# A nanobody against a putative pterin-4-alpha-carbinolamine dehydratase

The surface covered by this nanobody centred on a β-strand of its target, a putative pterin-4-alpha-carbinolamine dehydratase from Frankiaceae. The strand ran into an acidic loop, and neighbouring strands, turns and the C-terminal tail completed the site. All structures and binding effects described here were computed, and none was measured.

Target sequence: MPTRLDNSAVSTSLEALPGWIGDADRLRLEILVDGDESTAIVDEVMRAADAMDHHPVVEHGPGTTVFTVWTHSAGGVTELDLELARRISAILRSSGVTF

Starting nanobody: QVQLVESGGGLVQAGGSLRLSCAASGRLSSKLAMGWYRQAPGKQRELVAAITYFGGTYYGDFVKGRFTISRGNAKNTVYLQMNSLSVEDTAVYYCAAFKPIIIVNGIAPENNVLYWGQGTQVTVSS

Folding the sequences together gives this model.
């Protein structure tokens, strides 16, 4: 079972995750992207999430797409969330997003 | 080659309004967002407003409903209506075109901008 990380461990890990913010409860990434471009990104993210059996929450605002990750069974952020965040960032870089 | 050309800046009294315009003088080769950054002396550039290719809008927190961004039908032109201006709005305003950008605590880093305009001065007097 994945172990919930404390705030110090998450803060340290976020140094290697440009653009991501959060704490021991959840990680969040907000992108100014919408429409078909957002759909294409989210589709690729969900394929990576399927491969991990671990999924982000995706929310849409005016012009924005937001990814939120945490491990429900652990009640917070685990190494699975850090790995998912890394994969999401890699997908975004491949799609032309600059961090 | 794409050039962004701003117009509409100038001197205005506090409480007044200005309308900034920006047009691409060439063909944008992708579905870019367009918008406005500003830079006051001694400060970093900050995103004022953005409009996506699909019409979604985003505003910096300091805008507080005072500004409205819009985009022309051909999507190569962007406008910024600035109302209720205060001295704190004094800055050089830069038109920008950019790919999707990351927003961190309400701040959009400028390193994702593909094209910059030359800037237009907005000066708000008390």
């Amino acid at each position: 079972m994945p172990t919930r990380l404390d705030n110090s461990a998450v803060s340290t890990s976020l140094e290697a995750l440009p653009g991501w913010i959060g704490d021991a409860d959840r990680l969040r990434l907000e992108i100014l992207v919408d429409g078909d471009e957002s759909t294409a990104i989210v589709d690729e993210v969900m394929r990576a999430a399927d491969a991990m059996d671990h999924h982000p929450v995706v929310e849409h605002g005016p012009g924005t797409t937001v990814f939120t990750v945490w491990t429900h069974s652990a009640g917070g952020v685990t190494e699975l969330d850090l790995e998912l965040a890394r994969r999401i960032s890699a997908i975004l870089r491949s799609s032309g997003v600059t961090f | 080659q794409v050039q962004l050309v701003e117009s509409g800046g100038g001197l205005v009294q506090a409480g007044g309004s200005l309308r900034l315009s920006c047009a691409a003088s060439g063909r944008l080769s992708s579905k870019l967002a367009m918008g406005w950054y500003r830079q006051a002396p001694g400060k970093q550039r900050e995103l004022v407003a953005a409009i996506t290719y699909f019409g979604g809008t985003y505003y910096g927190d300091f805008v507080k409903g005072r500004f409205t961004i819009s985009r022309g039908n051909a999507k190569n032109t962007v406008y910024l209506q600035m109302n209720s201006l205060s001295v704190e709005d004094t800055a050089v305003y830069y038109c920008a075109a950019f790919k999707p950008i990351i927003i961190v605590n309400g701040i959009a880093p400028e390193n994702n901008v593909l094209y910059w305009g030359q800037g237009t001065q907005v000066t708000v007097s008390s």

Residues are numbered sequentially along each chain, without an antibody numbering scheme. In the starting model, the binder's third complementarity-determining region (CDR3) lay along the strand, where its I101 and I103 formed main-chain hydrogen bonds with target L32 and E30, respectively. CDR2 faced target L32, T64 and the loop around D34. Each variant was compared with the baseline, meaning the best design up to that point.

## G56→H

Histidine in place of the binder's G56, in CDR2, was predicted to destabilize the complex severely. The glycine had formed a hydrogen bond through its backbone to target D34, whereas the variant could not be placed reliably on the target. Glycine fits tight spaces and adopts backbone angles that other residues resist, and an imidazole side chain may have removed either advantage.

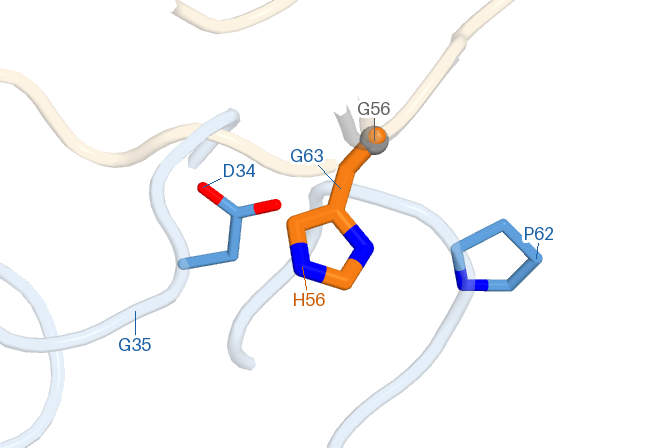
G56→H overlaid on the baseline pose near target D34, G35, P62 and G63, with the old side chain gray, the new one orange and target residues blue. These views use one predicted model apiece and draw its polar contacts as dashes; a bond that most other predictions lack is treated as absent in the text.

## Y58→T

The modelled interface deteriorated sharply with Y58→T in CDR2. The tyrosine had rested against target L32 and T64, and no dependable binding mode emerged with threonine. Although threonine retains a hydroxyl group, it is much shorter and probably could not cover the surface that the aromatic ring had covered.

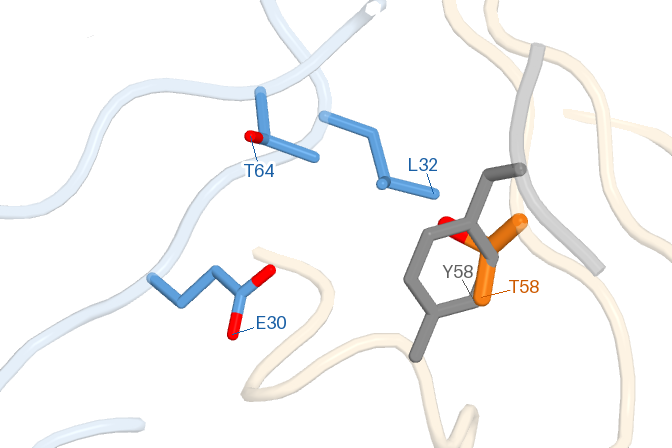
Y58→T beside target E30, L32 and T64.

## I102→Y

The CDR3 mutation I102→Y was expected to reduce affinity greatly. Isoleucine had nestled among target G19, L29, I31, V97 and F99, a largely nonpolar patch between the strand and the tail. The variant's position was uncertain, but a long, rigid ring with a polar tip may have fitted poorly there.

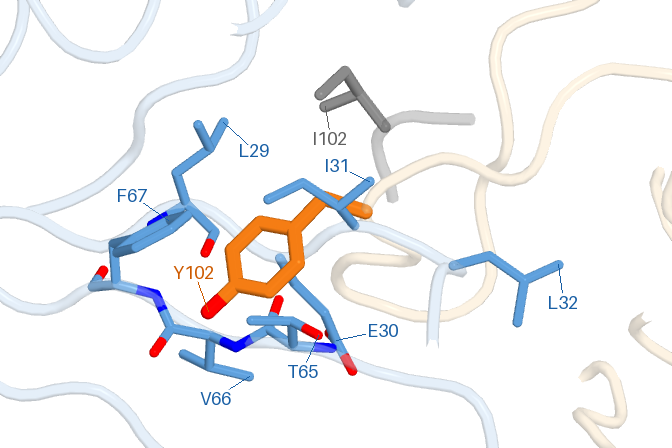
I102→Y superimposed on the baseline pose, with target L29 to L32 and T65 to F67.

## I103→Y

Tyrosine at the next position, I103→Y, was predicted to be strongly destabilizing. Besides pairing with the backbone of target E30, the isoleucine had lain against E30 and L32. No trustworthy arrangement was found for the variant. Because β-branched residues favor an extended backbone, the mutation may have disturbed the strand pairing as well as the side-chain fit.

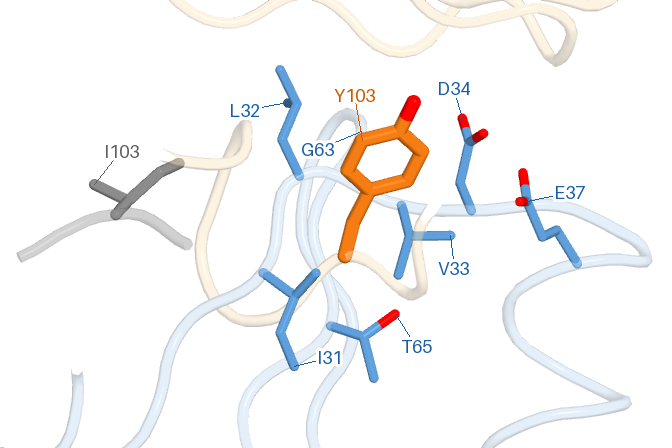
I103→Y laid onto the baseline pose, with target I31 to D34, E37, G63 and T65.

## T52→R

With T52→R in CDR2, the modelled interface deteriorated greatly. Threonine had sat against target D34 and hydrogen-bonded to it, while the arginine variant had no well-defined placement. Arginine can pair with aspartate, but its long side chain was perhaps unable to use a partner already within reach of a threonine.

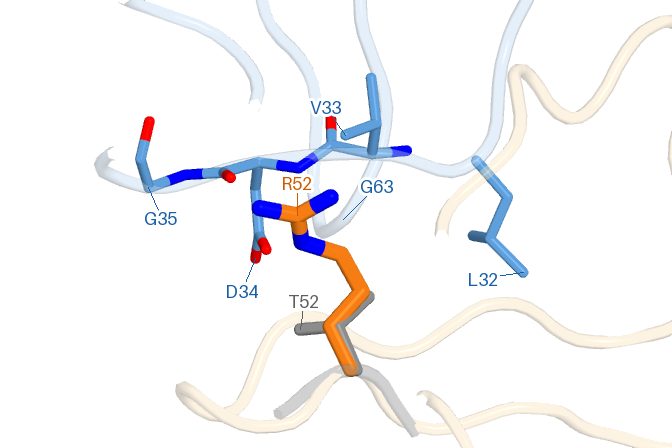
T52→R overlaid on the baseline pose near target L32 to G35 and G63.

## P100→S

A large loss of affinity was expected from P100→S in CDR3. The proline ring had contacted target V33 and E37, and the serine variant yielded no credible complex. Serine is more polar and more flexible, so the loss could have reflected missing nonpolar surface, a looser loop or both.

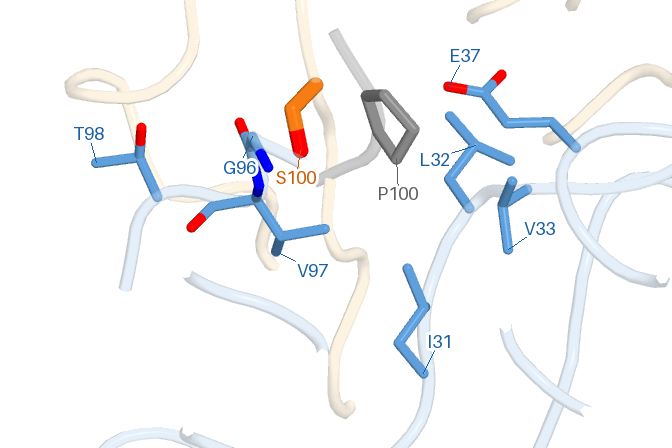
P100→S on the baseline pose, among target I31 to V33, E37 and G96 to T98.

## G56→A

Adding a methyl group to CDR2 through G56→A was predicted to destabilize the complex markedly. The model was too uncertain to show whether the backbone hydrogen bond to target D34 survived. Since alanine shared the fate of histidine, the position seemed to depend on glycine itself, either for its backbone freedom or for its lack of a side chain.

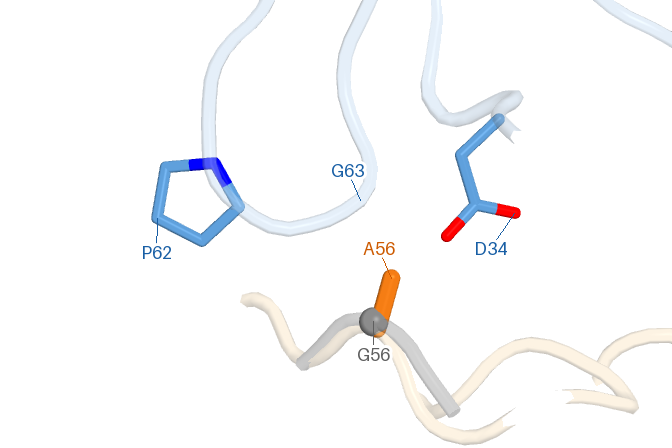
G56→A superimposed on the baseline pose beside target D34, P62 and G63.

## I103→W

Tryptophan in place of the binder's I103 made the modelled interface deteriorate severely. Isoleucine's contacts with target E30 and L32 gave way to an unresolved binding mode. Together with the tyrosine variant, this suggested that large aromatic residues were ill suited to this part of the paired CDR3 strand. The starting design remained the baseline.

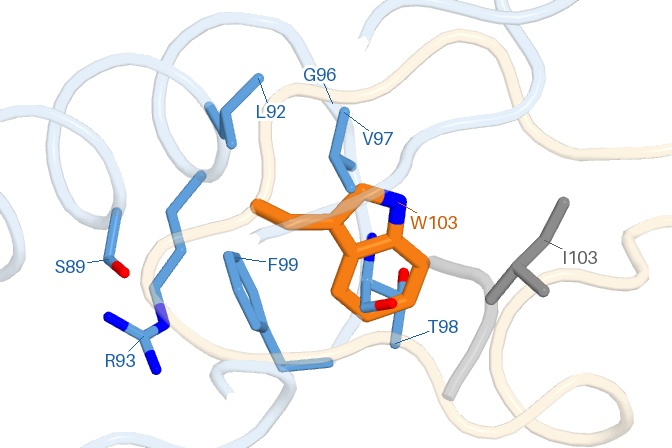
I103→W laid onto the baseline pose, with target S89, L92, R93 and G96 to F99.

## P100→V

The CDR3 mutation P100→V was predicted to stabilize the complex, and the variant became the baseline. Where proline had met target V33 and the charged E37, valine met I31, V33 and V97, an entirely hydrophobic group. Nearby, the binder's I102 lost contact with target G19, L29 and I31 but kept V97 and F99.

Valine is nonpolar and comfortable in extended chains, which plausibly outweighed those losses. The result also suggested that serine had suffered from more than the loss of proline's rigidity, since valine lacks the ring too.

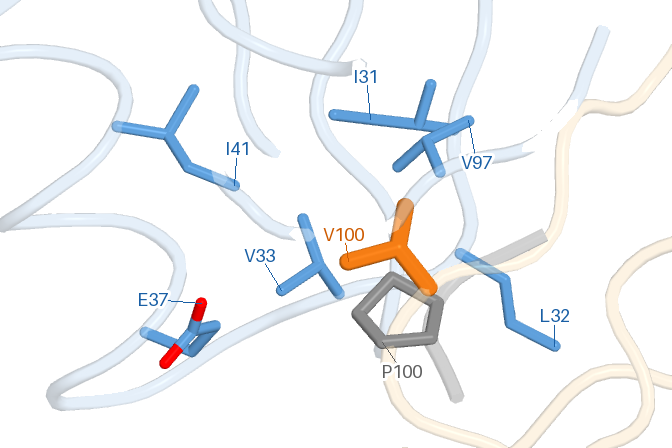
P100→V among target I31, L32, V33, E37, I41 and V97.

## I102→T

On the new baseline, I102→T was expected to reduce affinity sharply. This CDR3 isoleucine had still leaned on target V97 and F99, and with threonine the binder could not be positioned with any certainty. Threonine preserves β-branching but is smaller and polar. Taken with the tyrosine result, this pointed to a need for an aliphatic side chain of about isoleucine's size.

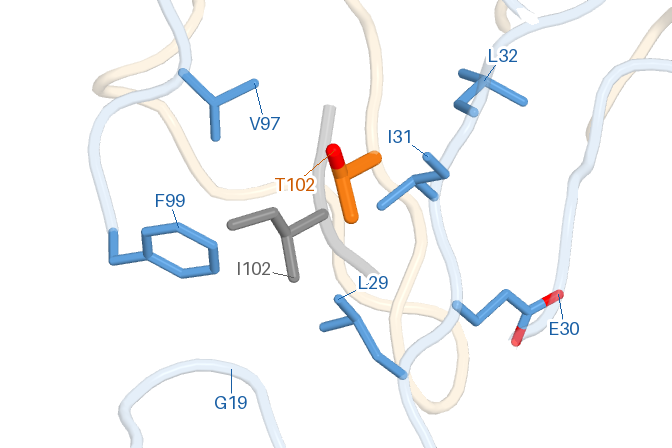
I102→T overlaid on the baseline pose near target G19, L29 to L32, V97 and F99.

## F54→S

The modelled interface improved greatly with F54→S in CDR2, and the mutation was carried forward. Phenylalanine had lain across target D34, G35 and D36, while serine hydrogen-bonded to D34 through both its backbone and its side chain. The binder also gained a backbone hydrogen bond from Y53 to target D34 and a contact between A50 and target L32.

A phenyl ring offers little to an acidic loop, whose carboxylates favor hydrogen-bond donors. Serine supplied a donor, and its small size probably let CDR2 settle more closely around the aspartate.

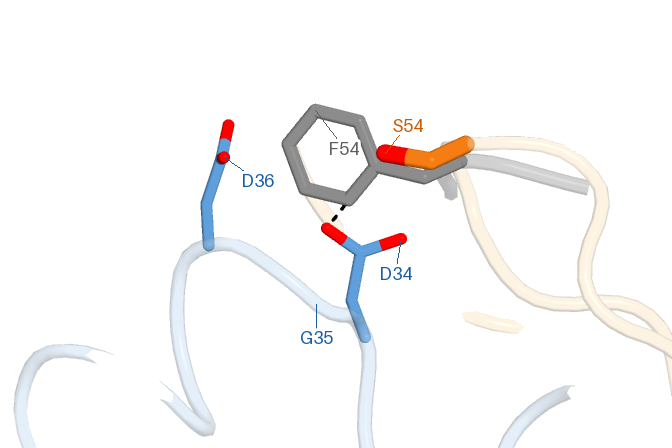
F54→S beside target D34, G35 and D36.

## Y58→T alongside S54 and V100

Repeated in a binder that now carried S54 and V100, Y58→T was again predicted to destabilize the complex greatly. This time the contacts could be read: threonine still touched target L32 but no longer reached T64. The binder's I102 regained contact with target L29, which did not offset the loss. Tyrosine was retained, its ring apparently useful for spanning neighbouring strands of the target.

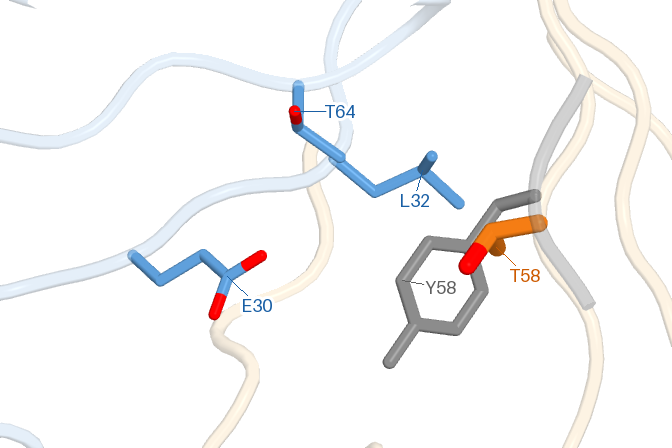
Y58→T with target E30, L32 and T64.

## A33→N

In CDR1, A33→N was expected to enhance affinity, and it joined the baseline. Alanine had made no consistent contact with the target, and asparagine only grazed target V33 and D34. Meanwhile, the binder's K99 lost its contact and salt bridge with target E37. A longer, polar side chain may have suited the edge of the acidic loop, but the contacts did not explain the gain.

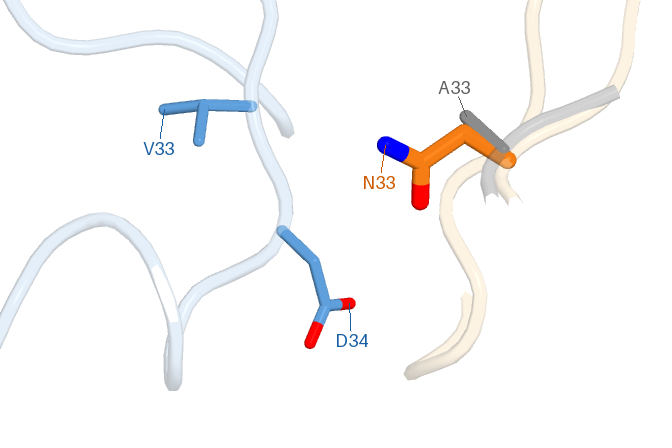
The binder's A33→N next to target V33 and D34.

## V100→Q

Glutamine in place of V100 caused the modelled interface to deteriorate substantially. It kept valine's contacts with target V33 and V97 but lost I31. Farther away, the binder's Y53 and S54 lost their backbone hydrogen bonds to target D34, and its N105 parted from target I21. As with serine, a polar side chain seemed a poor match for this CDR3 position, and here the disturbance appeared to spread into CDR2.

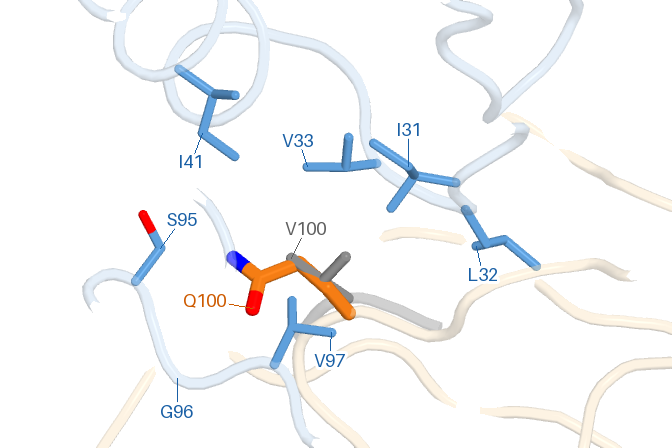
V100→Q among target I31 to V33, I41 and S95 to V97.

## V104→I

Predicted affinity was essentially unchanged by V104→I in CDR3, so valine stayed. Both residues rested against target G19. The added carbon found no new partner, which was consistent with a peripheral position that had room for more bulk but little use for it.

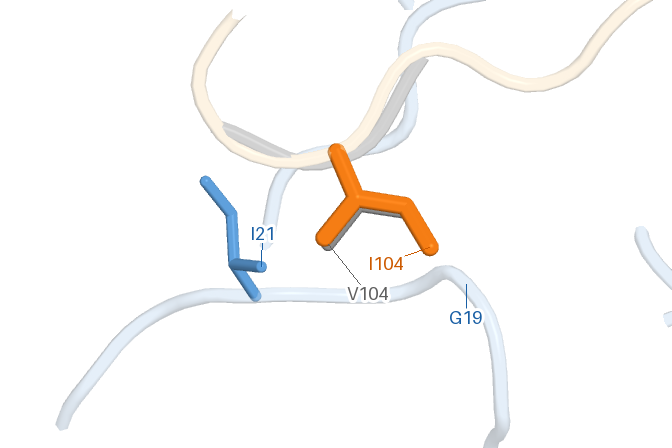
V104→I near target G19 and I21.

## Y53→F

Removing a hydroxyl group from CDR2 through Y53→F was predicted neither to stabilize nor to destabilize the complex. The hydrogen bond to target D34 persisted, presumably because it came from the backbone, which both residues share. A new contact between the binder's T52 and target G63 brought no clear benefit, and the baseline kept tyrosine.

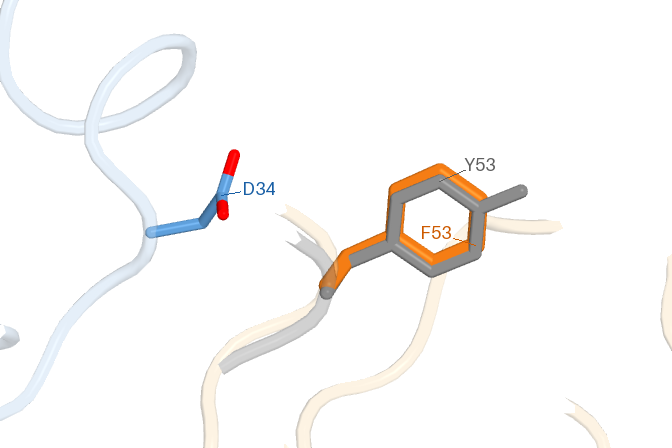
Y53→F beside target D34.

## T57→F

The modelled interface was no better and no worse with T57→F in CDR2. Threonine had only brushed target P62 and G63, whereas phenylalanine lay against P62 and formed main-chain hydrogen bonds with both. Why these additions brought no gain was unclear, although a new hydrogen bond often does little more than replace one made with water. The mutation was not carried forward.

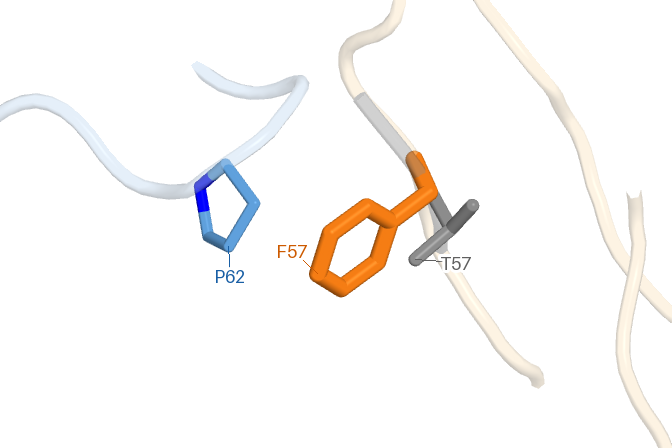
T57→F beside target P62.

## F98→Y

The binder's F98→Y, in CDR3, was expected to leave affinity about the same and was not retained. Either ring lay against target L32, suggesting that the aromatic surface did the work and the hydroxyl was merely tolerated. The binder's T52 and I102 gained contacts with target G63 and L29, respectively, without evident advantage.

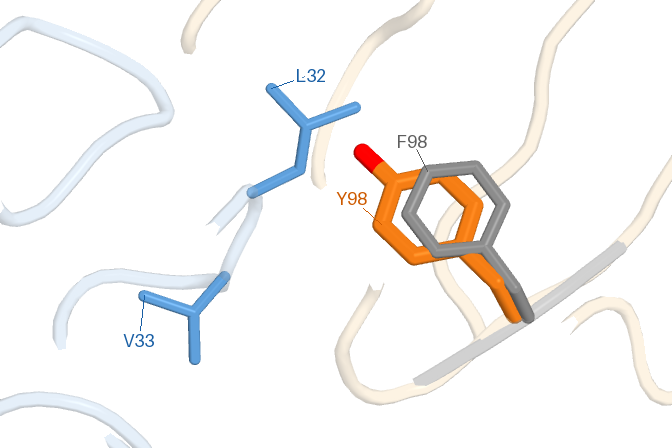
The binder's F98→Y near target L32 and V33.

## The final design

The best design combined A33→N, F54→S and P100→V. Its interface was modelled with confidence, and the complex was predicted to be far more stable than the starting one.

Final nanobody: QVQLVESGGGLVQAGGSLRLSCAASGRLSSKLNMGWYRQAPGKQRELVAAITYSGGTYYGDFVKGRFTISRGNAKNTVYLQMNSLSVEDTAVYYCAAFKVIIIVNGIAPENNVLYWGQGTQVTVSS

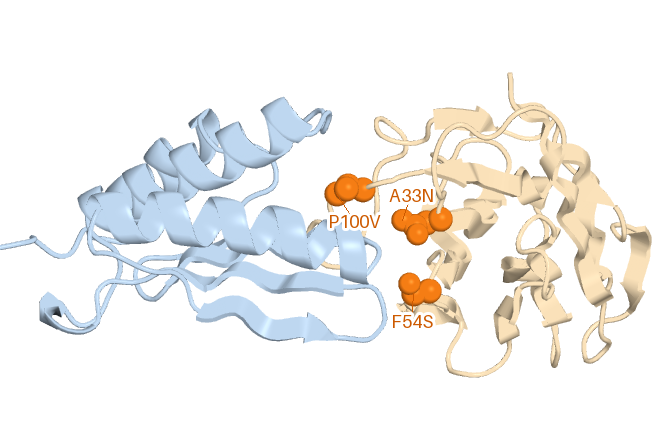
The whole final complex, with the target pale blue, the binder pale orange and the side chains from A33→N, F54→S and P100→V as orange spheres.

## What this target wants from a binder

The predictions favored an extended CDR3, with I101 and I103 paired to the backbone of target L32 and E30. Its preferred side chains were aliphatic and β-branched: valine at 100 against target I31, V33 and V97, isoleucine at 102 against target V97 and F99, and isoleucine at 103 over the strand. Aromatic residues at binder positions 58 and 98 covered target L32, with Y58 also reaching target T64.

Around target D34, the models favored small hydrogen-bond donors, namely the binder's T52 and S54, supported by the backbone at 53 and by glycine at 56. Asparagine was preferred to alanine at binder position 33, for uncertain reasons. Binder positions 53, 57, 98 and 104 tolerated the mutations tried, even though added contacts brought no predicted gain.

In the binder, the predictions argued against polar residues at 100 and 102, large aromatics at 102 and 103, arginine at 52, phenylalanine at 54, and giving up either the glycine at 56 or the ring at 58. Overall, they favored compact nonpolar side chains along the target's strand and tail, and small polar ones at its acidic loop.